Side-chain swaps in an antibody Fv against RelE

The target is RelE, the mRNA-degrading endonuclease of a RelBE toxin-antitoxin system from Actinomycetota: MTEGEPYELVLTPPATRALRDKLPEPVAVAVIEFLTTALIGNPQRVGKALRDDLAGIWSARRGTYRVLYRINEAQREVVVLRIEHRRDVYRPF

The starting antibody is: VH: QVQLVQSGAEVKKPGASVKVSCKASGYNFKAYDINWVRQAPGQGLEWMGEIVIFLNQTYYDEKFQGRVTMTRDTSISTAYMELSRLRSDDTAVYYCARSVYKPTSHIDYWGQGTTVTVSS VL: DIQMTQSPSFLSASVGDRVTITCRASQSIGDSLAWYQQKPEKAPKRLIYKASNLDSGVPSRFSGSGSGTEFTLTISSLQPEDFATYYCQQKRENSSTFGQGTKLEIK

Computed backbone of the complex, before any changes:
């Protein structure tokens, strides 16, 4: 196989609640687009592995939101832990 | 351009099942929900349920609970609705229709409809 | 389960008339209501979402108002292409209901 298959996507309850209840609709749509395309396609490329007490967690930043996730290579899954959103797009996280 | 293209008309006998397909194009199929809505001849629209594609999570109207199954195949961008134990009053046009993943989101695009006729 | 009652069931009107169609919900749905237009043998088309927001490409003669339990669709000056059946839809908590419909006919 000349390219890897997409990862399976798994959302934790906090991530699901963010999408349904907390995020504004345009942001929720944008996040789901990212999760179902770029993130599951190459989770190592689209984010950065965190260090120290956050070892094993990855962070992907896109404009006004950030996705925290784990990569389970044994099951070929991306587990979305949290989705964070900032209202002021001109401020760093 | 968003399109939902449904399978062709079906004629069934009472007691049979029907499975209608809905092929999506022009958008990221995984990122949206698919609703199923039917309309009996000369009657209004009746919501049957929805499937959240990226979660593979279904929600059915109570009227159809136990008789309807909604599935999807993301590899071919296709959603399915199967209705079992058909009765003559299941004769209707069946629509698939897209919405975003939010509790208050409404349908924005509709398929062309699939006529299902249930008769002896 | 939320019931949607639409009135009138039939409405006869002339080109140029102002028309109002009402939907009433059996319990509060906030602004979670949409309006659809359906012409014979065609799929419905969304006109209004979130009670009052005009969908893209919909003529400005269409407007929606209301919140809670009572909602209206208004067509300020009927055109020949507006003769159709109109439906409201509520969506709450992974459940949805349509009104019974209003058939708008030429007088």
């Amino acid at each position: 196989m000349t390219e890897g298959e997409p990862y399976e996507l798994v959302l934790t309850p906090p991530a699901t609640r963010a999408l349904r209840d907390k995020l504004p609709e345009p942001v929720a749509v944008a996040v789901i687009e990212f999760l179902t395309t770029a993130l599951i396609g190459n989770p190592q490329r689209v984010g950065k592995a965190l260090r120290d007490d956050l070892a094993g967690i990855w962070s992907a930043r896109r404009g006004t939101y950030r996705v925290l996730y784990r990569i389970n290579e044994a099951q070929r899954e991306v587990v979305v832990l949290r989705i964070e959103h900032r209202r002021d797009v001109y401020r760093p996280f | 351009q968003v399109q939902l293209v449904q399978s062709g008309a079906e004629v069934k006998k009472p007691g049979a099942s029907v499975k209608v397909s809905c092929k999506a194009s022009g958008y990221n199929f995984k990122a949206y929900d698919i609703n199923w809505v039917r309309q009996a001849p000369g009657q209004g629209l009746e919501w049957m349920g929805e499937i959240v594609i990226f979660l593979n999570q279904t929600y059915y109207d109570e009227k159809f609970q136990g008789r309807v199954t909604m599935t999807r195949d993301t590899s071919i961008s296709t959603a399915y609705m199967e209705l079992s134990r058909l009765r003559s009053d299941d004769t209707a046009v069946y629509y698939c229709a897209r919405s975003v993943y939010k509790p208050t989101s409404h349908i924005d695009y509709w398929g062309q409809g699939t006529t299902v006729t249930v008769s002896s | 389960d939320i019931q949607m009652t639409q009135s009138p069931s039939f409405l006869s009107a002339s080109v140029g008339d102002r028309v109002t169609i009402t939907c009433r919900a059996s319990q509060s749905i906030g602004d979670s209501l949409a309006w659809y237009q359906q012409k014979p043998e065609k799929a419905p088309k969304r006109l209004i979402y979130k009670a009052s927001n005009l969908d893209s490409g919909v003529p400005s003669r269409f407007s929606g108002s209301g919140s809670g339990t009572e909602f209206t669709l208004t067509i300020s000056s009927l055109q020949p292409e507006d003769f159709a059946t109109y439906y409201c839809q509520q969506k709450r908590e992974n459940s949805s209901t349509f009104g019974q419909g209003t058939k708008l006919e030429i007088k």

The site is mostly helical, combining the target's hydrophobic Leu9, Leu11, Leu19, Val29 and Ile32 with its polar Arg20, Asp21, Glu25, Glu33 and Thr36. Antibody residues are marked heavy or light and numbered sequentially along each chain; unmarked residues are the target's. All structures and binding effects here are computed, not measured.

1. Q: Heavy Asn28 rests against Glu33 and hydrogen-bonds to Thr36. Is heavy asparagine 28 to histidine a favourable swap?

A: Yes, predicted binding improves, and this becomes the best design so far. The histidine hydrogen-bonds to Glu33 instead of Thr36, and heavy Tyr32 meets Val29. The ring may be a better partner for the carboxylate.

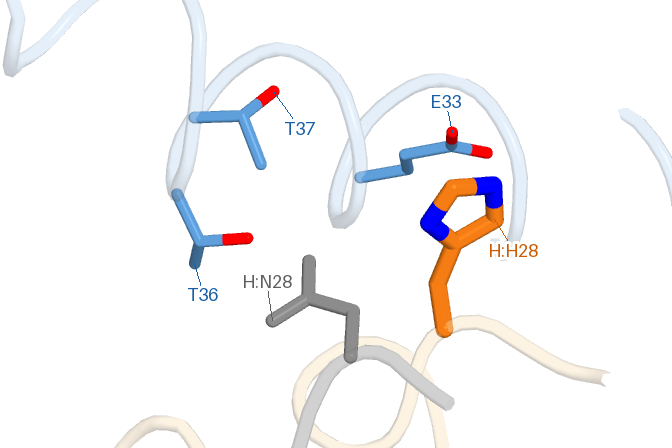
Heavy asparagine 28 to histidine near Glu33 and Thr36, with the old side chain gray, the new orange and target residues blue. In every panel, a dashed line is a polar contact in that particular model; only those that persist from model to model count as bonds in the text.

2. Q: Heavy Tyr101 lies against Leu19, Arg20 and Ile32. Heavy Lys102 touches Glu25 and hydrogen-bonds to the backbone of Leu19, Arg20 and Leu23. Is a variant with heavy tyrosine 101 to tryptophan and heavy lysine 102 to histidine better or worse than the best design so far?

A: It is predicted to be far worse. No reliable pose emerges; perhaps the new rings fit poorly.

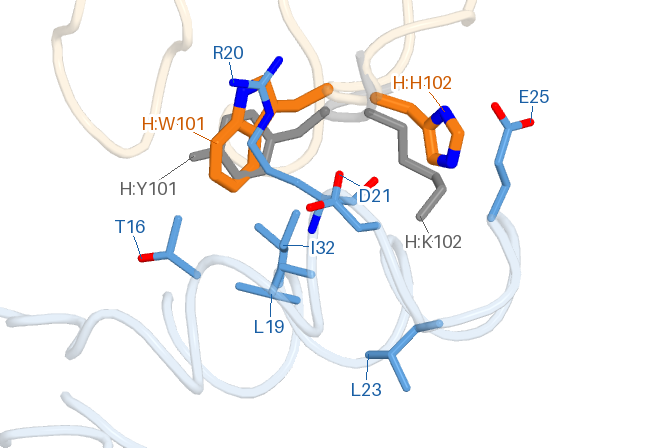
Heavy tyrosine 101 to tryptophan and heavy lysine 102 to histidine, near Leu19 and Arg20.

3. Q: Heavy Lys30 touches Thr36, while heavy Tyr101 covers Leu19, Arg20 and Ile32. How does predicted affinity respond to heavy lysine 30 to asparagine plus heavy tyrosine 101 to methionine?

A: It falls steeply. Asparagine still touches Thr36, but methionine misses Arg20, and heavy Lys102 loses its bond to Leu19. Losing the aromatic ring may loosen the loop, though neither swap is tested alone.

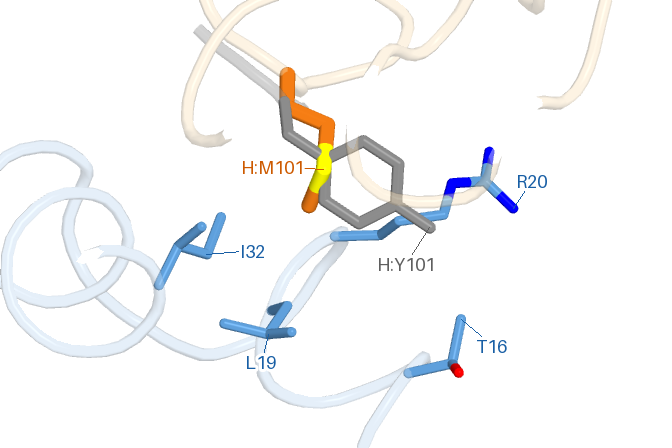
Heavy tyrosine 101 to methionine, near Leu19, Arg20 and Ile32.

4. Q: Heavy Lys102 bonds to the backbone of Leu19, Arg20 and Leu23. Could you say whether heavy lysine 102 to glutamine is favourable?

A: The prediction is about neutral, so lysine stays. Glutamine keeps the bonds to Leu19 and Leu23 and leans on Arg20 and Glu25. A slender hydrogen-bond donor seems to matter more than charge.

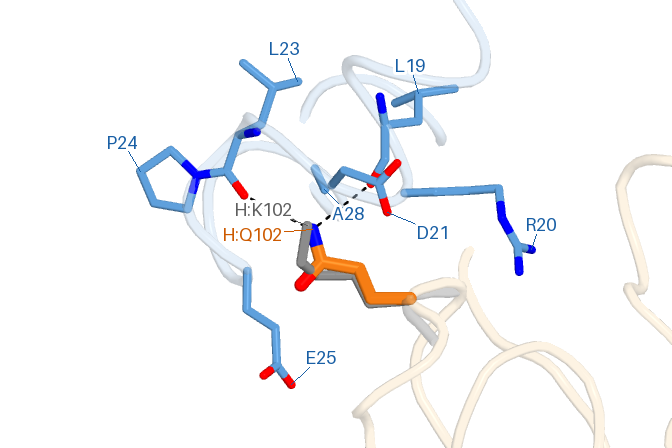
Heavy lysine 102 to glutamine, near Leu19, Arg20 and Leu23.

5. Q: Heavy Lys30 sits against Thr36. Is the heavy lysine 30 to arginine variant worse at binding than the best design so far?

A: Yes, it is predicted to be worse. Arginine keeps both the charge and the Thr36 contact, so the contacts leave this unexplained.

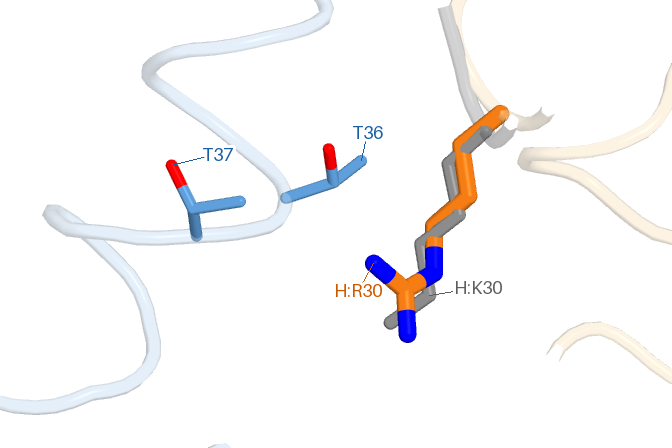
Heavy lysine 30 to arginine, beside Thr36 and Thr37.

6. Q: Heavy Lys102 touches Glu25 and bonds to the target's backbone. What does heavy lysine 102 to tryptophan do to predicted affinity?

A: It drops sharply, and the antibody cannot be placed with confidence. A bulky, rigid indole probably cannot reach the backbone carbonyls as lysine and glutamine do.

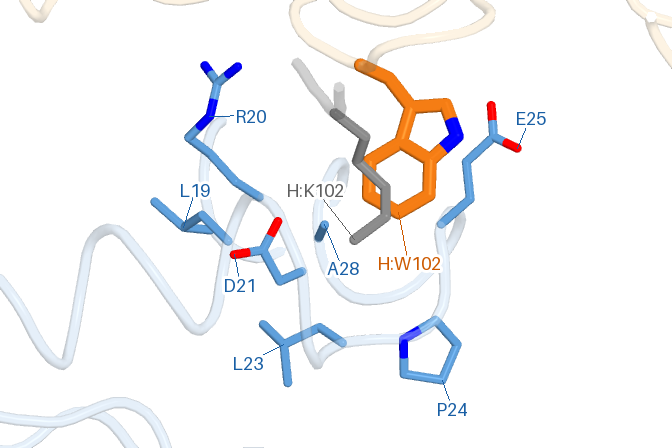
Heavy lysine 102 to tryptophan, near Leu19, Leu23 and Glu25.

7. Q: Heavy Tyr101 contacts Leu19, Arg20 and Ile32, and heavy Ser105 grazes Glu25. Is heavy tyrosine 101 to arginine with heavy serine 105 to arginine favourable?

A: No, it is computed to be unfavourable. Heavy Arg101 bonds to the Leu19 backbone and touches Glu25 but leaves Ile32. Heavy Arg105 forms a salt bridge with Asp21, close to the positive Arg20. Lost hydrophobic packing and repulsion may outweigh the polar gains.

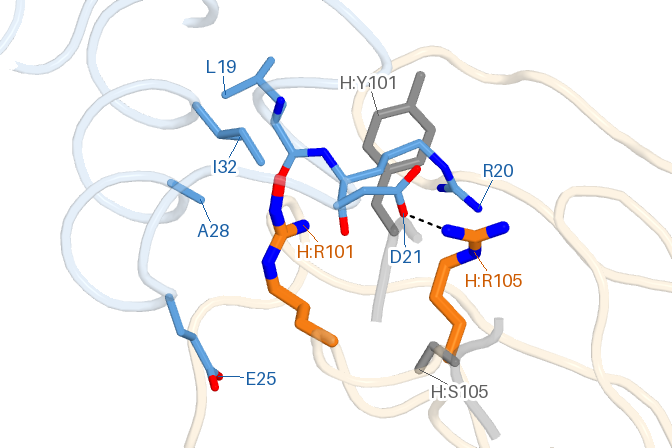
Heavy tyrosine 101 and heavy serine 105 to arginine near Leu19, Arg20 and Asp21, with the old binder laid onto the new pose.

8. Q: Heavy Lys30 touches Thr36, and light Asn94 hydrogen-bonds to Arg20. Does heavy lysine 30 to leucine with light asparagine 94 to tyrosine make a better or worse binder?

A: A worse one, by prediction. Leucine still meets Thr36, but tyrosine only brushes Arg20, and heavy Lys102 loses its bond to Leu19. The missing hydrogen bonds may be the cost.

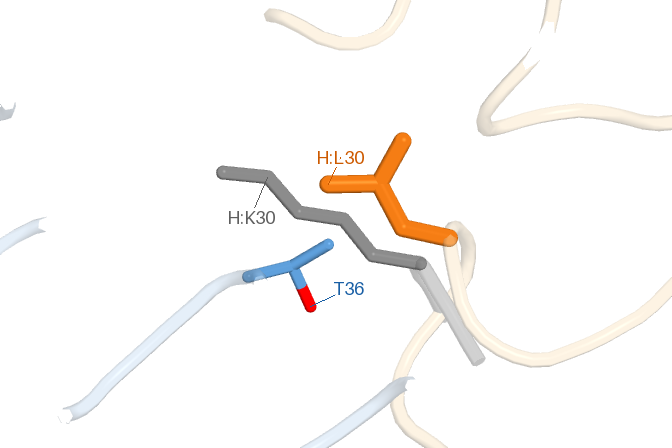
Heavy lysine 30 to leucine, beside Thr36.

9. Q: Heavy Phe54 nestles against Leu9, Leu11, Ile32 and Thr36, while heavy Lys102 holds the target's backbone. How does predicted affinity change with heavy phenylalanine 54 to isoleucine and heavy lysine 102 to arginine?

A: It falls a long way, leaving no dependable pose. Isoleucine may underfill the hydrophobic patch, or arginine's broad tip may crowd the backbone.

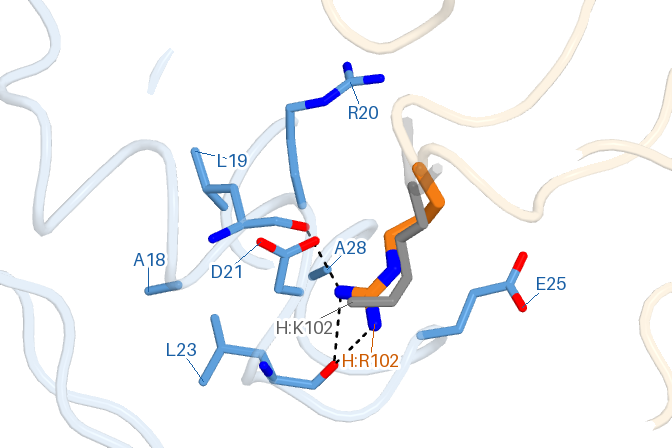
Heavy lysine 102 to arginine, near Leu19, Arg20 and Leu23.

10. Q: Heavy Ala31 rests on Ile32. Could you say whether heavy alanine 31 to asparagine favours binding?

A: No, it is strongly unfavourable in the prediction, and the pose is uncertain. The spot probably has little room, and a polar amide would suit Ile32 poorly.

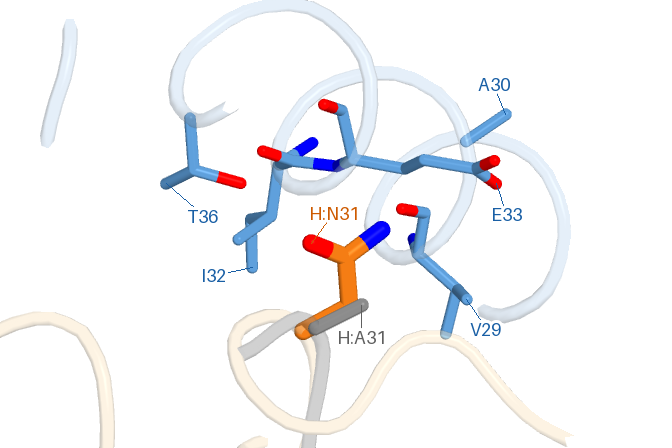
Heavy alanine 31 to asparagine near Val29 and Ile32, with the variant laid onto the earlier design's pose.

11. Q: Heavy Val100 touches Glu25 and Val29, and light Asn94 bonds to Arg20. Is a variant with heavy valine 100 to asparagine and light asparagine 94 to tyrosine worse than the best design so far?

A: Yes, modelled binding is far worse, with no trustworthy pose. The pair may sacrifice both a nonpolar contact and a hydrogen bond.

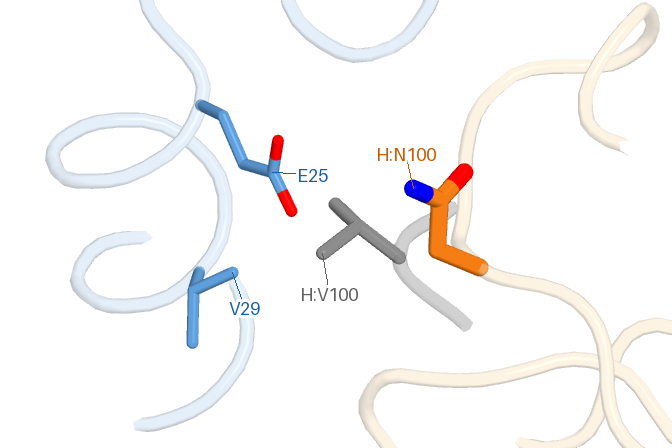
Heavy valine 100 to asparagine, near Glu25 and Val29.

12. Q: Heavy Val100 lies against Glu25 and Val29. What happens to predicted affinity with heavy valine 100 to tyrosine?

A: It falls greatly, and no clear binding arrangement is found. The large ring is likely too much for a space that suits valine.

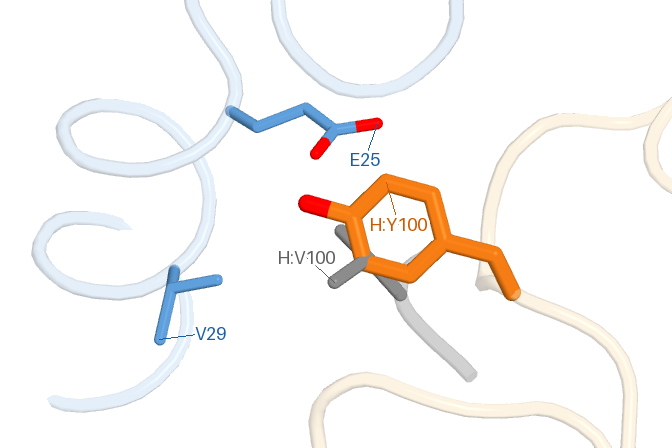
Heavy valine 100 to tyrosine, near Glu25 and Val29.

13. Q: Heavy Tyr101 meets Leu19, Arg20 and Ile32, and heavy Pro103 leans on Arg20. Is heavy tyrosine 101 to glutamine plus heavy proline 103 to histidine favourable?

A: No, predicted binding weakens. Both new residues hydrogen-bond to Arg20, and heavy Asp33 gains a salt bridge to it. However, heavy Val100 leaves Val29 and heavy Lys102 loses its bond to Leu19. The extra polar bonds apparently cannot offset these losses and the missing tyrosine ring.

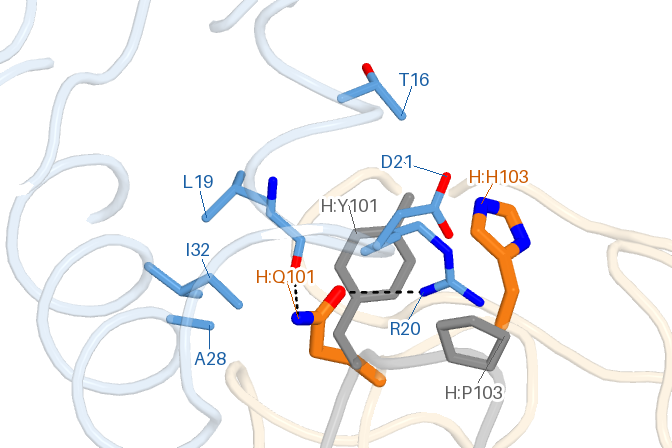
Heavy tyrosine 101 to glutamine and heavy proline 103 to histidine, near Leu19 and Arg20.

14. Q: Heavy Lys102 bonds to the target's backbone, and light Glu93 skims Arg20. With heavy lysine 102 to leucine and light glutamate 93 to aspartate, is binding better or worse?

A: It is expected to be far worse, and the pose is unresolved. Leucine's side chain cannot donate hydrogen bonds, making it the likelier cause, though the swaps are not separated.

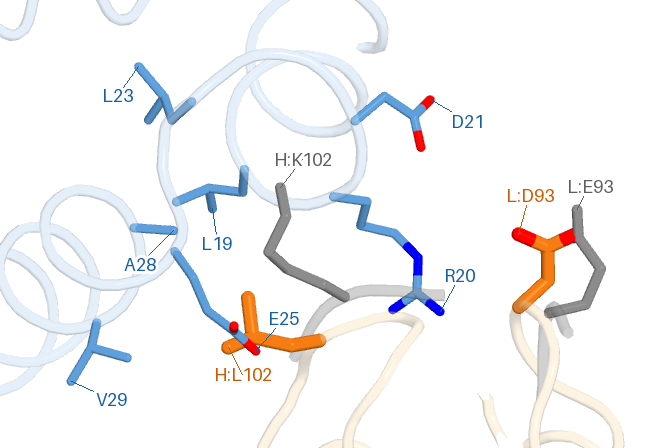
Heavy lysine 102 to leucine and light glutamate 93 to aspartate, near Arg20 and Leu23.

15. Q: Heavy Ala31 touches Ile32, and light Asn94 bonds to Arg20. How does predicted affinity move with heavy alanine 31 to leucine and light asparagine 94 to glutamine?

A: It drops steeply, without a convincing pose. Together with step 10, this suggests crowding at heavy position 31, although the light swap may contribute.

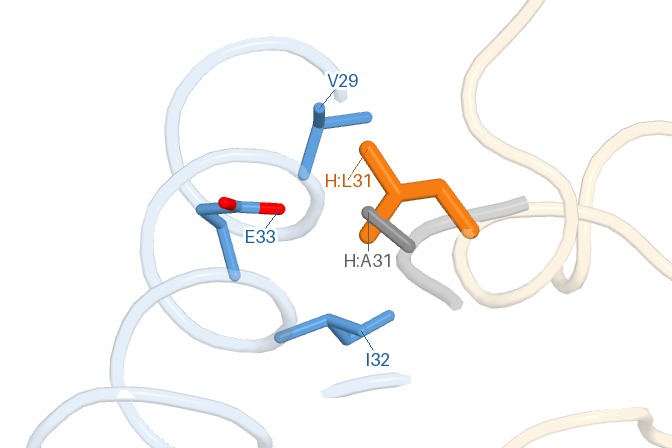
Heavy alanine 31 to leucine, near Val29, Ile32 and Glu33.

16. Q: Heavy Lys30 touches Thr36, and heavy Pro103 rests on Arg20. Is heavy lysine 30 to glutamine with heavy proline 103 to arginine favourable?

A: Yes, predicted binding improves greatly, and both swaps are carried forward. Glutamine keeps the Thr36 contact. Heavy Arg103 forms a salt bridge with Asp21 and a backbone-to-backbone hydrogen bond with Arg20; unlike proline, it has a backbone NH to offer. These gains plausibly outweigh having heavy Arg103 and light Lys91 near the positive Arg20, but neither swap is tested alone.

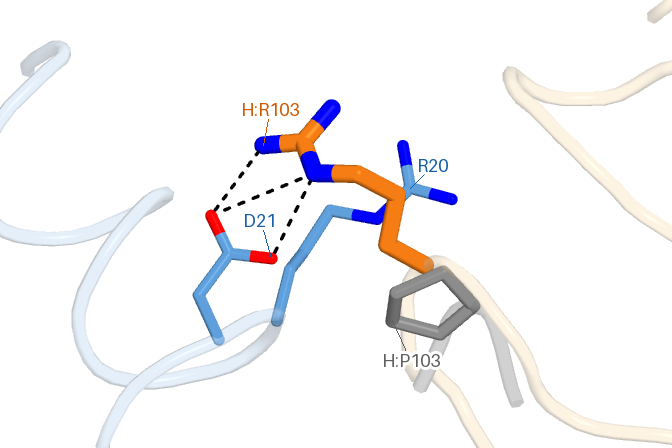
Heavy proline 103 to arginine, beside Arg20 and Asp21.

17. Q: Heavy Phe54 covers Leu9, Leu11, Ile32 and Thr36. Heavy Lys102 now touches Arg20 and bonds to the backbone of Leu19 and Leu23. Is a variant with heavy phenylalanine 54 to valine and heavy lysine 102 to tryptophan worse than the best design so far?

A: Yes, it is predicted to be far worse, with no reliable pose. The tryptophan alone is very costly in step 6, so valine's share is unclear.

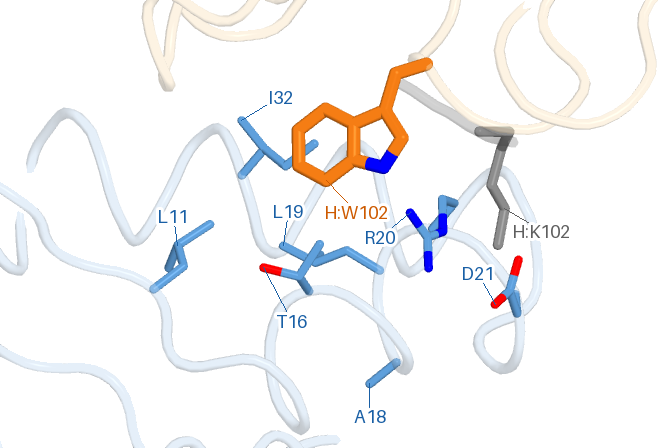
Heavy lysine 102 to tryptophan, near Leu19, Arg20 and Asp21.

The best design overall comes from step 16, carries heavy His28, heavy Gln30 and heavy Arg103, and is predicted to bind far better than the start: VH: QVQLVQSGAEVKKPGASVKVSCKASGYHFQAYDINWVRQAPGQGLEWMGEIVIFLNQTYYDEKFQGRVTMTRDTSISTAYMELSRLRSDDTAVYYCARSVYKRTSHIDYWGQGTTVTVSS VL: DIQMTQSPSFLSASVGDRVTITCRASQSIGDSLAWYQQKPEKAPKRLIYKASNLDSGVPSRFSGSGSGTEFTLTISSLQPEDFATYYCQQKRENSSTFGQGTKLEIK

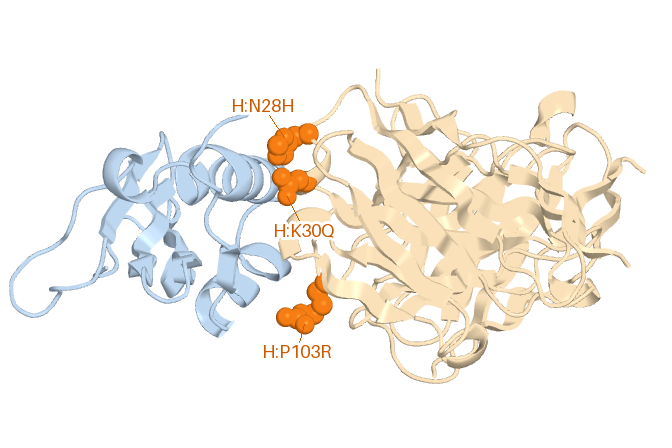
The final complex, with the target pale blue, the binder pale orange and side chains that differ from the start as orange spheres.

What does this target want from a binder? On its hydrophobic surface, the predictions favour aromatic rings: heavy Phe54 over Leu9, Leu11 and Ile32, and heavy Tyr101 over Leu19 and Ile32, though both are replaced only in paired swaps. Beside them, they favour compact nonpolar residues, heavy Ala31 and heavy Val100.

For the polar contacts, they favour a slender donor, lysine or glutamine, at heavy position 102 to reach the backbone of Leu19 and Leu23. They also favour heavy His28 against Glu33, light Asn94 bonded to Arg20, and heavy Arg103 at Asp21 together with heavy Gln30 at Thr36.

The predictions argue against enlarging heavy positions 31 and 100, against tryptophan at heavy 102 or arginine at heavy 30, and against trading aromatic packing for extra polar bonds.